# Shaping a nanobody against a DUF1330 protein

The target is a DUF1330 domain-containing protein from Cyanophyceae, possibly a single domain of it. Its site combines a helical surface with neighbouring strands and loops.

Target sequence: MSTIMITVGNLAENGAESLERYAQGVIPLLEQAGVKILGRYQGIEALVGEHPFDLVAVMEFPSLEAMKQFLASDAYGAMIPDRERAFKYLRTFACNTL

Starting binder, a 121-residue nanobody: QVQLVESGGGSVQAGGSLRLSCAASGVTLSRTLSGWFRQAPGKQREFVAAILGAGGKTYYADSVKGRFTITRDNAKNTMYLQMDSLKPEDTAVYYCNALDFPQKAGVPSYWGQGTQVTVSS

A model of the two together, with the target as the first chain:
Amino acid sequence: MSTIMITVGNLAENGAESLERYAQGVIPLLEQAGVKILGRYQGIEALVGEHPFDLVAVMEFPSLEAMKQFLASDAYGAMIPDRERAFKYLRTFACNTL
Amino acid sequence: QVQLVESGGGSVQAGGSLRLSCAASGVTLSRTLSGWFRQAPGKQREFVAAILGAGGKTYYADSVKGRFTITRDNAKNTMYLQMDSLKPEDTAVYYCNALDFPQKAGVPSYWGQGTQVTVSS
Repeated sequence: MSTIMITVGNLAENGAESLERYAQGVIPLLEQAGVKILGRYQGIEALVGEHPFDLVAVMEFPSLEAMKQFLASDAYGAMIPDRERAFKYLRTFACNTL
Repeated sequence: QVQLVESGGGSVQAGGSLRLSCAASGVTLSRTLSGWFRQAPGKQREFVAAILGAGGKTYYADSVKGRFTITRDNAKNTMYLQMDSLKPEDTAVYYCNALDFPQKAGVPSYWGQGTQVTVSS
């Protein structure tokens, strides 16, 4: 039914301004998609494995289809240049709750 | 109500130092990505330095690395920019900024009014 999006990322050295633009553009789109923020976290260090992250977000979408539509939309697509300038590394995963 | 207030700007000779302060109210800086941007006349605003979250990871523009240091005093909810070895090209209006991460929808961004830094050759 609902689907979890987990996003992990590392901020680019000059990424702060682009992150601001990306966030401001994406917020209304998340609201329209019915997204619920479950948590936002700053990474501290890698404990197992070698890849630490700066930022972690956990969000709930109404469905996997809603999540895919959000990411494929033209409105979200317009924000991708700012996303790419903001993050030197970004991974986003669709997850079920176990 | 969120307010960011810059202070510490002024005029110095090249090679000198200044320390900027940004006092915050209505937002907790240790939960934000916060930092400094600058804008020189006739140029686009550019990133200078930032500090992220309680862990305090710092980020610097290449043009200021080794000369500028961003720090934060959590007890005073104030961040600082120590600017050493100043050059005429550092002349700009400096703005503090905080990008907040509440545990709900939204990532609000707050800006100060700016403080002038002038570096004479």

Numbering is sequential along each chain, not an antibody scheme. Every structure and binding effect here is a computed estimate, plausible perhaps, but never measured. Each variant is built on the running best and compared with it.

## p.Lys104Arg

What does arginine do in place of the binder's CDR3 Lys104, whose backbone hydrogen-bonds to target Arg40?

The variant is predicted to bind more tightly and becomes the running best. Arg104 only grazes target Ile37 and Leu38, without that bond, so the contacts do not explain the gain.

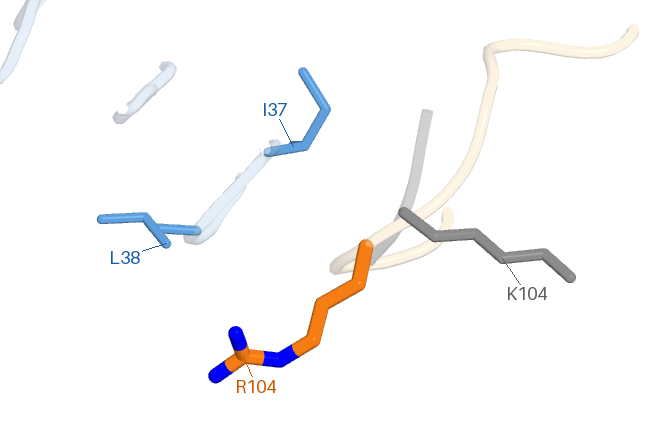
The p.Lys104Arg mutation near target Ile37 and Leu38, with the old side chain gray, the new one orange and target residues blue. Only one of the repeated predictions is pictured each time, with dashes for its possible hydrogen bonds; the description keeps to bonds found in a majority of the models.

## p.Gln103Thr

Binder Gln103 hydrogen-bonds to the backbone of target Arg40. Can threonine stand in?

The predicted effect is negative. Thr103 makes no lasting contact, probably because it is too short to reach that backbone.

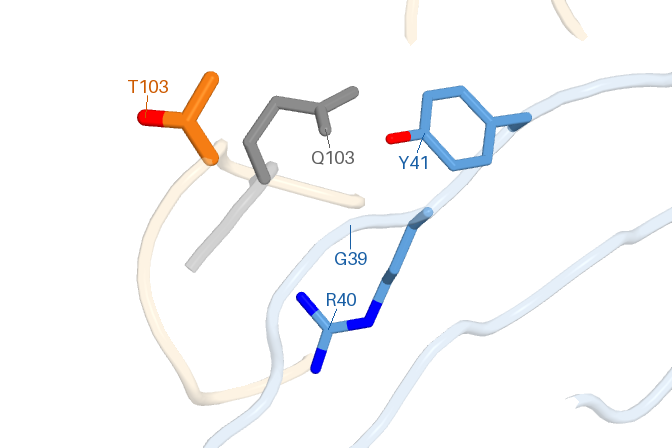
The p.Gln103Thr mutation beside target Gly39, Arg40 and Tyr41.

## p.Arg104Phe

How does an aromatic ring fare where binder Arg104 brushes target Ile37 and Leu38?

Predicted binding is much weaker. Phe104 rests against Leu38, but binder Gln103 loses its bond to the target's Arg40 backbone. The ring may pull the loop out of position.

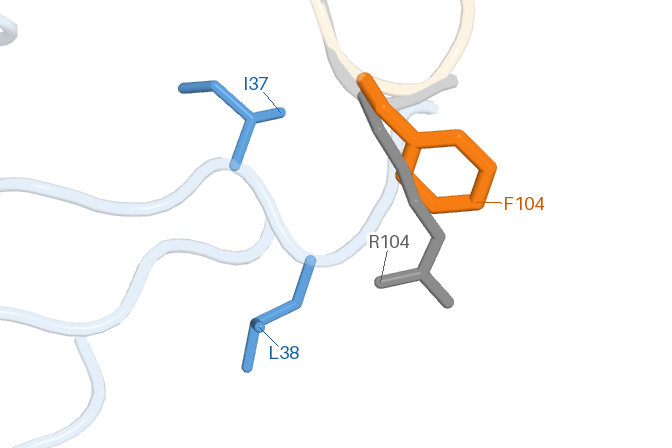
The p.Arg104Phe mutation near target Ile37 and Leu38.

## p.Ala50His + p.Arg104Tyr

Binder Ala50, in CDR2, lightly touches target Ala16, as Arg104 does Ile37 and Leu38. What happens with rings at both positions?

The predicted effect is strongly negative. His50 meets Ala16, which binder Phe37 and Phe47 no longer touch. Tyr104 meets Leu38, and the Gln103 bond disappears again. Crowding and loop distortion could both contribute.

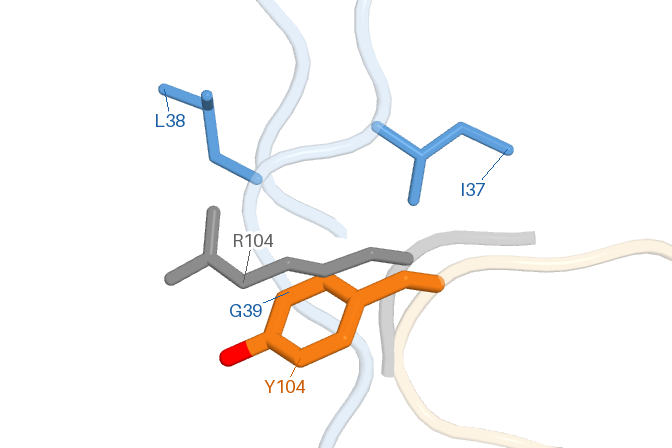
The p.Arg104Tyr mutation near target Ile37, Leu38 and Gly39.

## p.Gln103Pro

What if proline replaces binder Gln103, whose side chain bonds to the target's Arg40 backbone?

This variant is predicted to bind more weakly. Pro103 contacts target Leu19 and Ala23 and bonds to Arg40 through its backbone. However, binder Arg104 nears the like-charged Arg40, and binder Phe37, Leu52 and Lys57 lose some packing. The rearrangement apparently costs more than it gains.

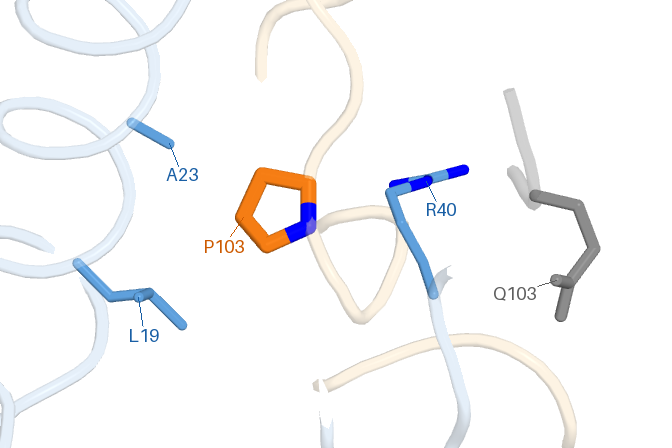
The p.Gln103Pro mutation near target Leu19, Ala23 and Arg40, with the old binder laid onto the new pose.

## p.Gly55Val

Binder Gly55, in CDR2, makes a backbone hydrogen bond to target Gln42. What does adding a side chain do?

The predicted effect is positive, and Val55 joins the running best. It keeps the bond and nestles against target Gln42 and Ile44. Covering this partly nonpolar surface probably outweighs binder Phe37's lost contact with target Ala16.

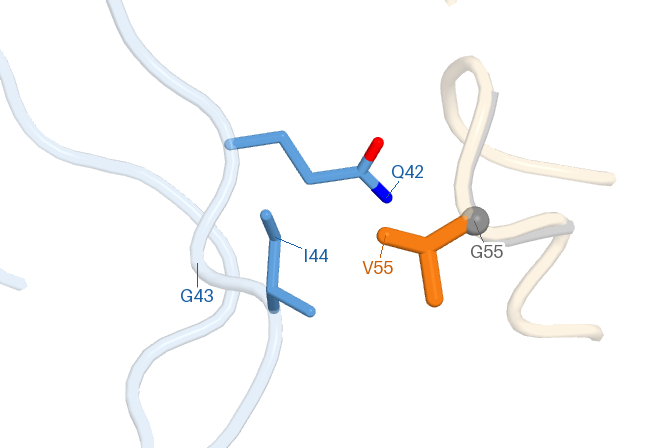
The p.Gly55Val mutation beside target Gln42, Gly43 and Ile44.

## p.Ala105Gly + p.Ser109Leu

In the binder's CDR3, Ala105 bonds through its backbone to target Arg40, while Ser109 touches and hydrogen-bonds to target Glu20. How do glycine and leucine compare?

Together they are predicted to bind more tightly, and both are carried forward. Gly105 retains the backbone bond, and Leu109 lies against Glu20 and Gln24. Glu20 loses its bonds to binder positions 109 and 111 but gains one to Asn97, plus packing from Phe37. Better helix coverage or a freer loop could be responsible; neither mutation is tested alone.

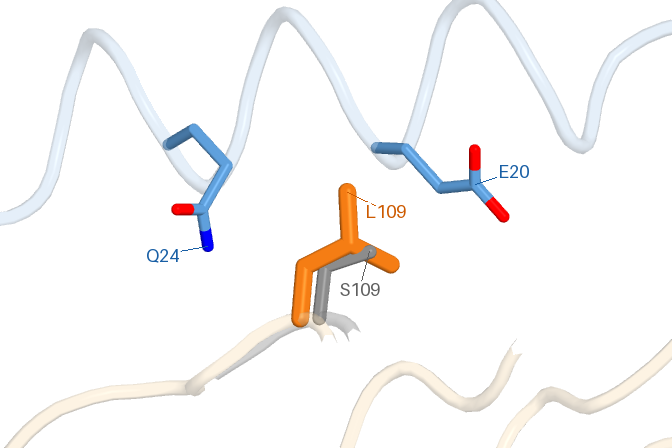
The p.Ser109Leu mutation beside target Glu20 and Gln24.

## p.Leu99Ile

Binder Leu99, in CDR3, leans on target Glu20. Is its isomer equivalent?

Weaker binding is predicted. Ile99 still touches Glu20, so the contacts offer no explanation, though branching nearer the backbone might fit less comfortably.

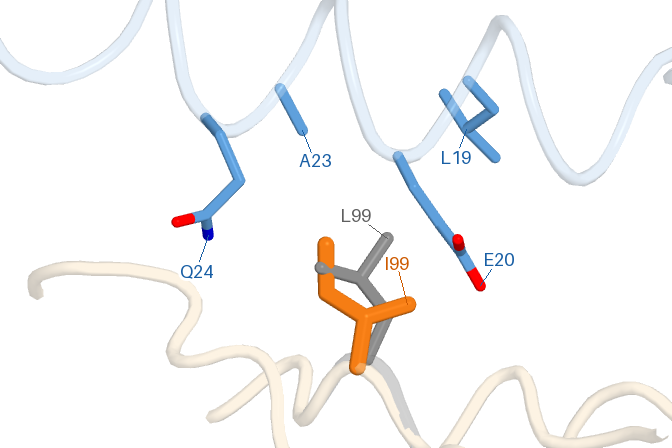
The p.Leu99Ile mutation near target Leu19, Glu20, Ala23 and Gln24.

## p.Ala50Tyr + p.Leu109Pro

Binder Ala50 grazes target Ala16, and Leu109 covers target Glu20 and Gln24. What do tyrosine and proline bring?

The pair is predicted to bind far more weakly. Tyr50 contacts target Leu11 and Ala16 and bonds to the Ala12 backbone, while Pro109 keeps leucine's partners. Binder Leu33 loses Ala16, and Phe37 trades Glu20 for Ala16. Bulk at 50 or backbone strain at 109 may offset the new contacts.

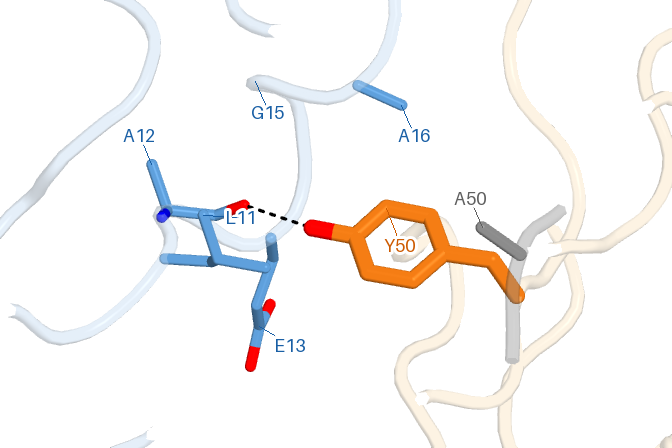
The p.Ala50Tyr mutation near target Leu11, Ala12, Glu13, Gly15 and Ala16.

## p.Arg104Ser

Binder Arg104 now skims target Ile37, Leu38 and Arg40. What changes with a small polar residue?

Predicted binding is about the same, and Arg104 stays. Ser104 only brushes Ile37 and Arg40, suggesting that neither length nor charge is essential here.

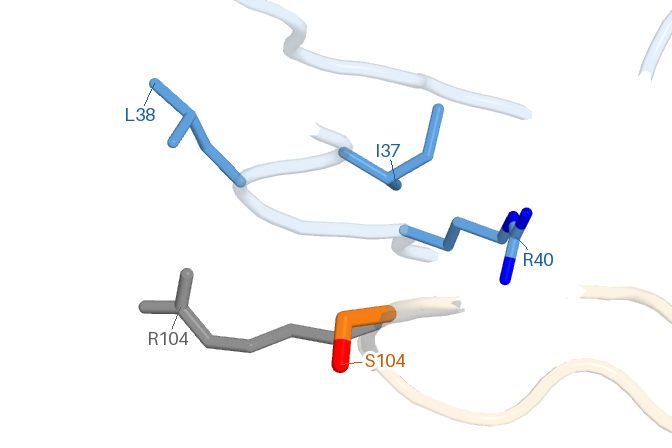
The p.Arg104Ser mutation near target Ile37, Leu38 and Arg40.

## p.Ala50Ile + p.Tyr59Ile

Binder Ala50 just reaches target Ala16, while Tyr59, also in CDR2, rests on Leu11 and Glu13 and hydrogen-bonds to Asp54. How does isoleucine serve at both?

The predicted effect is sharply negative. Ile50 contacts Ala16, and Ile59 keeps the packing but has no hydroxyl for Asp54. Binder Leu33 leaves Leu11 and Ala16 for Leu19. Target Glu13 loses its bond to binder Tyr60 and lies near the like-charged binder Asp62. Crowding and lost polar anchors are both plausible causes.

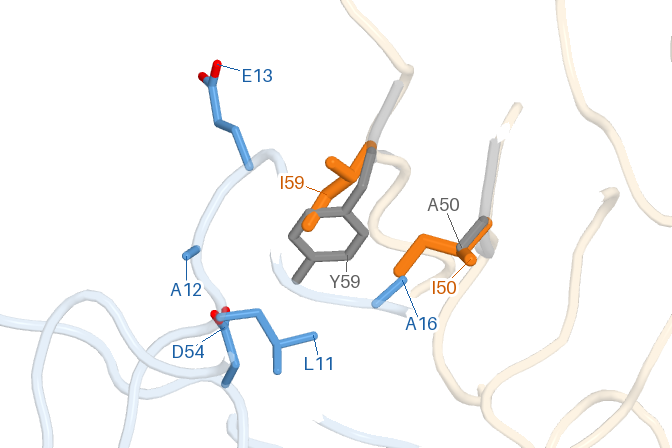
The p.Tyr59Ile + p.Ala50Ile mutations near target Leu11, Ala12, Glu13, Ala16 and Asp54.

## p.Leu33Ile + p.Val55Phe

Binder Leu33, in CDR1, touches target Leu11 and Ala16, and Val55 touches Gln42 and Ile44. What do different hydrophobic shapes do?

The variant is predicted to bind more weakly. Ile33 exchanges Leu11 for Leu19. Phe55 keeps the Ile44 contact and the backbone bond to Gln42 but no longer packs against Gln42. Either shape may be a poorer match.

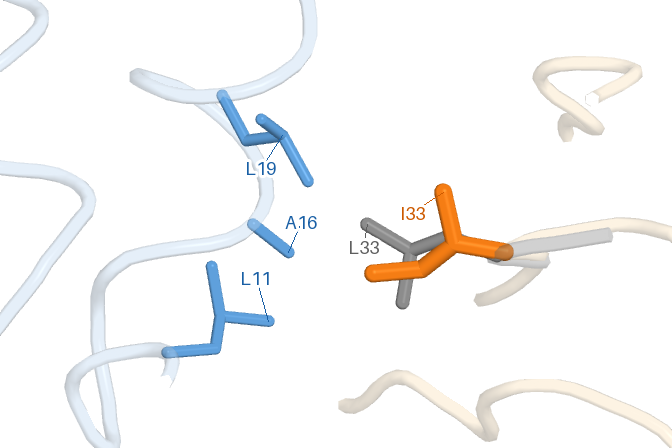
The p.Leu33Ile mutation near target Leu11, Ala16 and Leu19.

## p.Leu52Arg + p.Ala54Tyr

Binder Leu52 and Ala54, in CDR2, both make backbone bonds to target Gln42, and Leu52 also touches Leu55. How do arginine and tyrosine fare?

Much weaker binding is predicted. Arg52 reaches target Leu11 and forms a salt bridge with target Asp54, and Tyr54 keeps its bond. But binder positions 52 and 55 lose theirs to Gln42, suggesting that the salt bridge cannot compensate for a displaced loop.

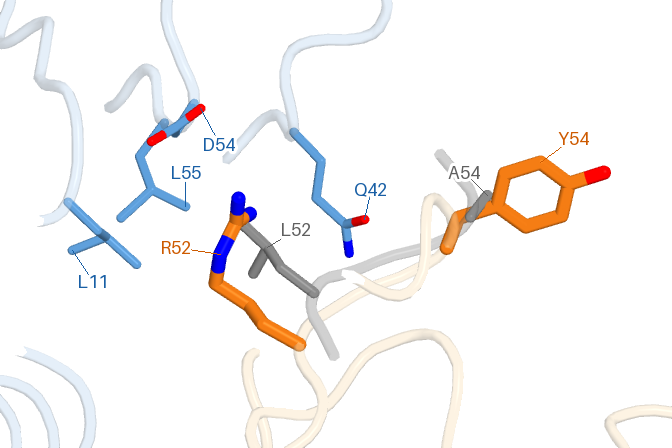
The p.Leu52Arg + p.Ala54Tyr mutations near target Leu11, Gln42, Asp54 and Leu55.

## p.Gln103Pro

Binder Gln103 still bonds to the target's Arg40 backbone. What does proline do in the present running best?

The predicted effect is roughly neutral, and Gln103 stays. This time Pro103 merely grazes target Ile37 and Arg40, with no wider loss of contacts. The glutamine bond's value seems to depend on its surroundings, which now include Gly105.

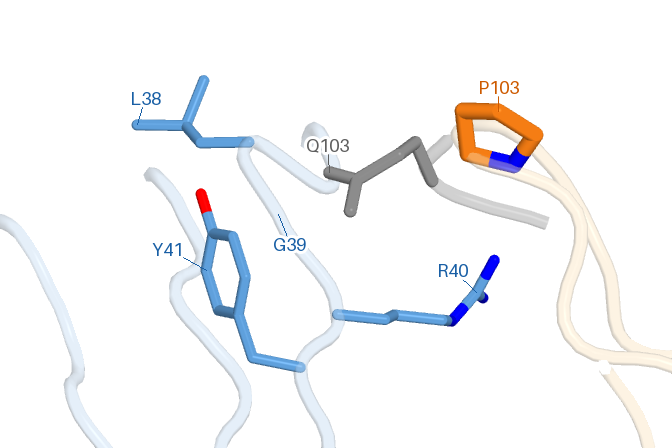
The p.Gln103Pro mutation near target Leu38, Gly39, Arg40 and Tyr41.

## p.Leu52Phe

Binder Leu52 touches target Leu55 and bonds to Gln42 through its backbone. What difference does phenylalanine make?

Predicted binding hardly changes, so Leu52 remains. Phe52 keeps the bond and packs against target Gln42 and Asp54, while binder Phe101 takes over Leu55. This looks like an even exchange.

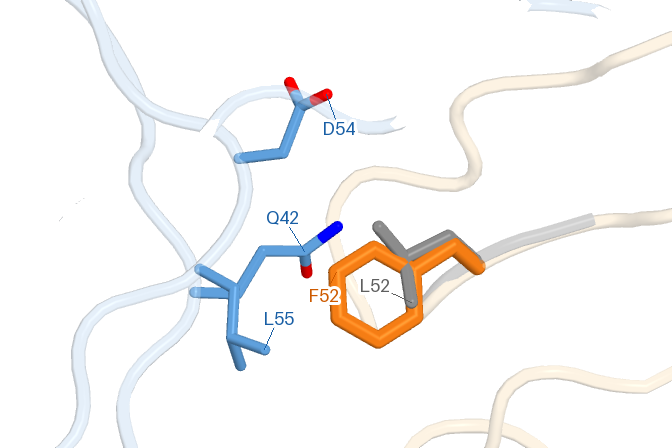
The p.Leu52Phe mutation near target Gln42, Asp54 and Leu55.

## p.Leu33Thr + p.Val107Leu

Binder Leu33 contacts target Leu11 and Ala16. Val107, in CDR3, sits against Ala23, Ile27 and Arg40, with a backbone bond to Gln24. What follows from shrinking one and enlarging the other?

The predicted effect is strongly negative. The pose shifts, and Thr33 retains only Leu11. Leu107 touches Leu19, Ala23 and Arg40 but loses Ile27 and the Gln24 bond. Binder Phe37 and Phe47 also give up helix contacts. Either size change could have unseated the binder.

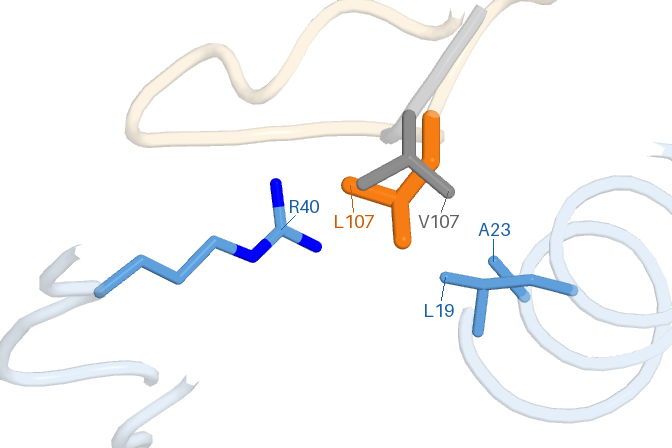
The p.Val107Leu mutation near target Leu19, Ala23 and Arg40, with the old binder laid onto the new pose.

## The resulting design

The best design overall carries p.Gly55Val + p.Lys104Arg + p.Ala105Gly + p.Ser109Leu. It is predicted to bind far more tightly than the start, with a confidently modelled interface.

Its sequence: QVQLVESGGGSVQAGGSLRLSCAASGVTLSRTLSGWFRQAPGKQREFVAAILGAVGKTYYADSVKGRFTITRDNAKNTMYLQMDSLKPEDTAVYYCNALDFPQRGGVPLYWGQGTQVTVSS

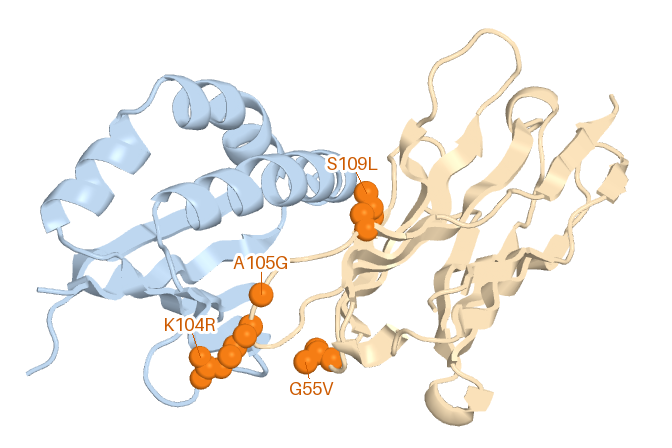
The whole final complex, with the target pale blue, the binder pale orange and side chains that differ from the start as orange spheres.

## What this target wants

Along the target's strands, the predictions favor backbone hydrogen bonds: from binder positions 52, 54 and 55 to Gln42, and from 102, 105 and 106 to Arg40. They favor a compact hydrophobe, valine, at 55 and accept leucine or phenylalanine at 52. Binder Lys57 and Tyr59 supply a charge and a hydroxyl for target Asp54.

Around the helix, the favored design uses hydrophobic side chains: Leu33 and Phe47 on target Ala16, Val107 on Ala23 and Ile27, and Phe37, Leu99 and Leu109 on Glu20, with Asn97 as its polar partner. Glutamine is the safest choice at binder position 103, and arginine or serine suits 104.

The predictions disfavor aromatic rings at 104, threonine at 103 and isoleucine at 99. They also caution against enlarging Ala50 or replacing Leu33, although those mutations appear only in pairs. Added contacts are favored when they leave the existing anchors largely in place.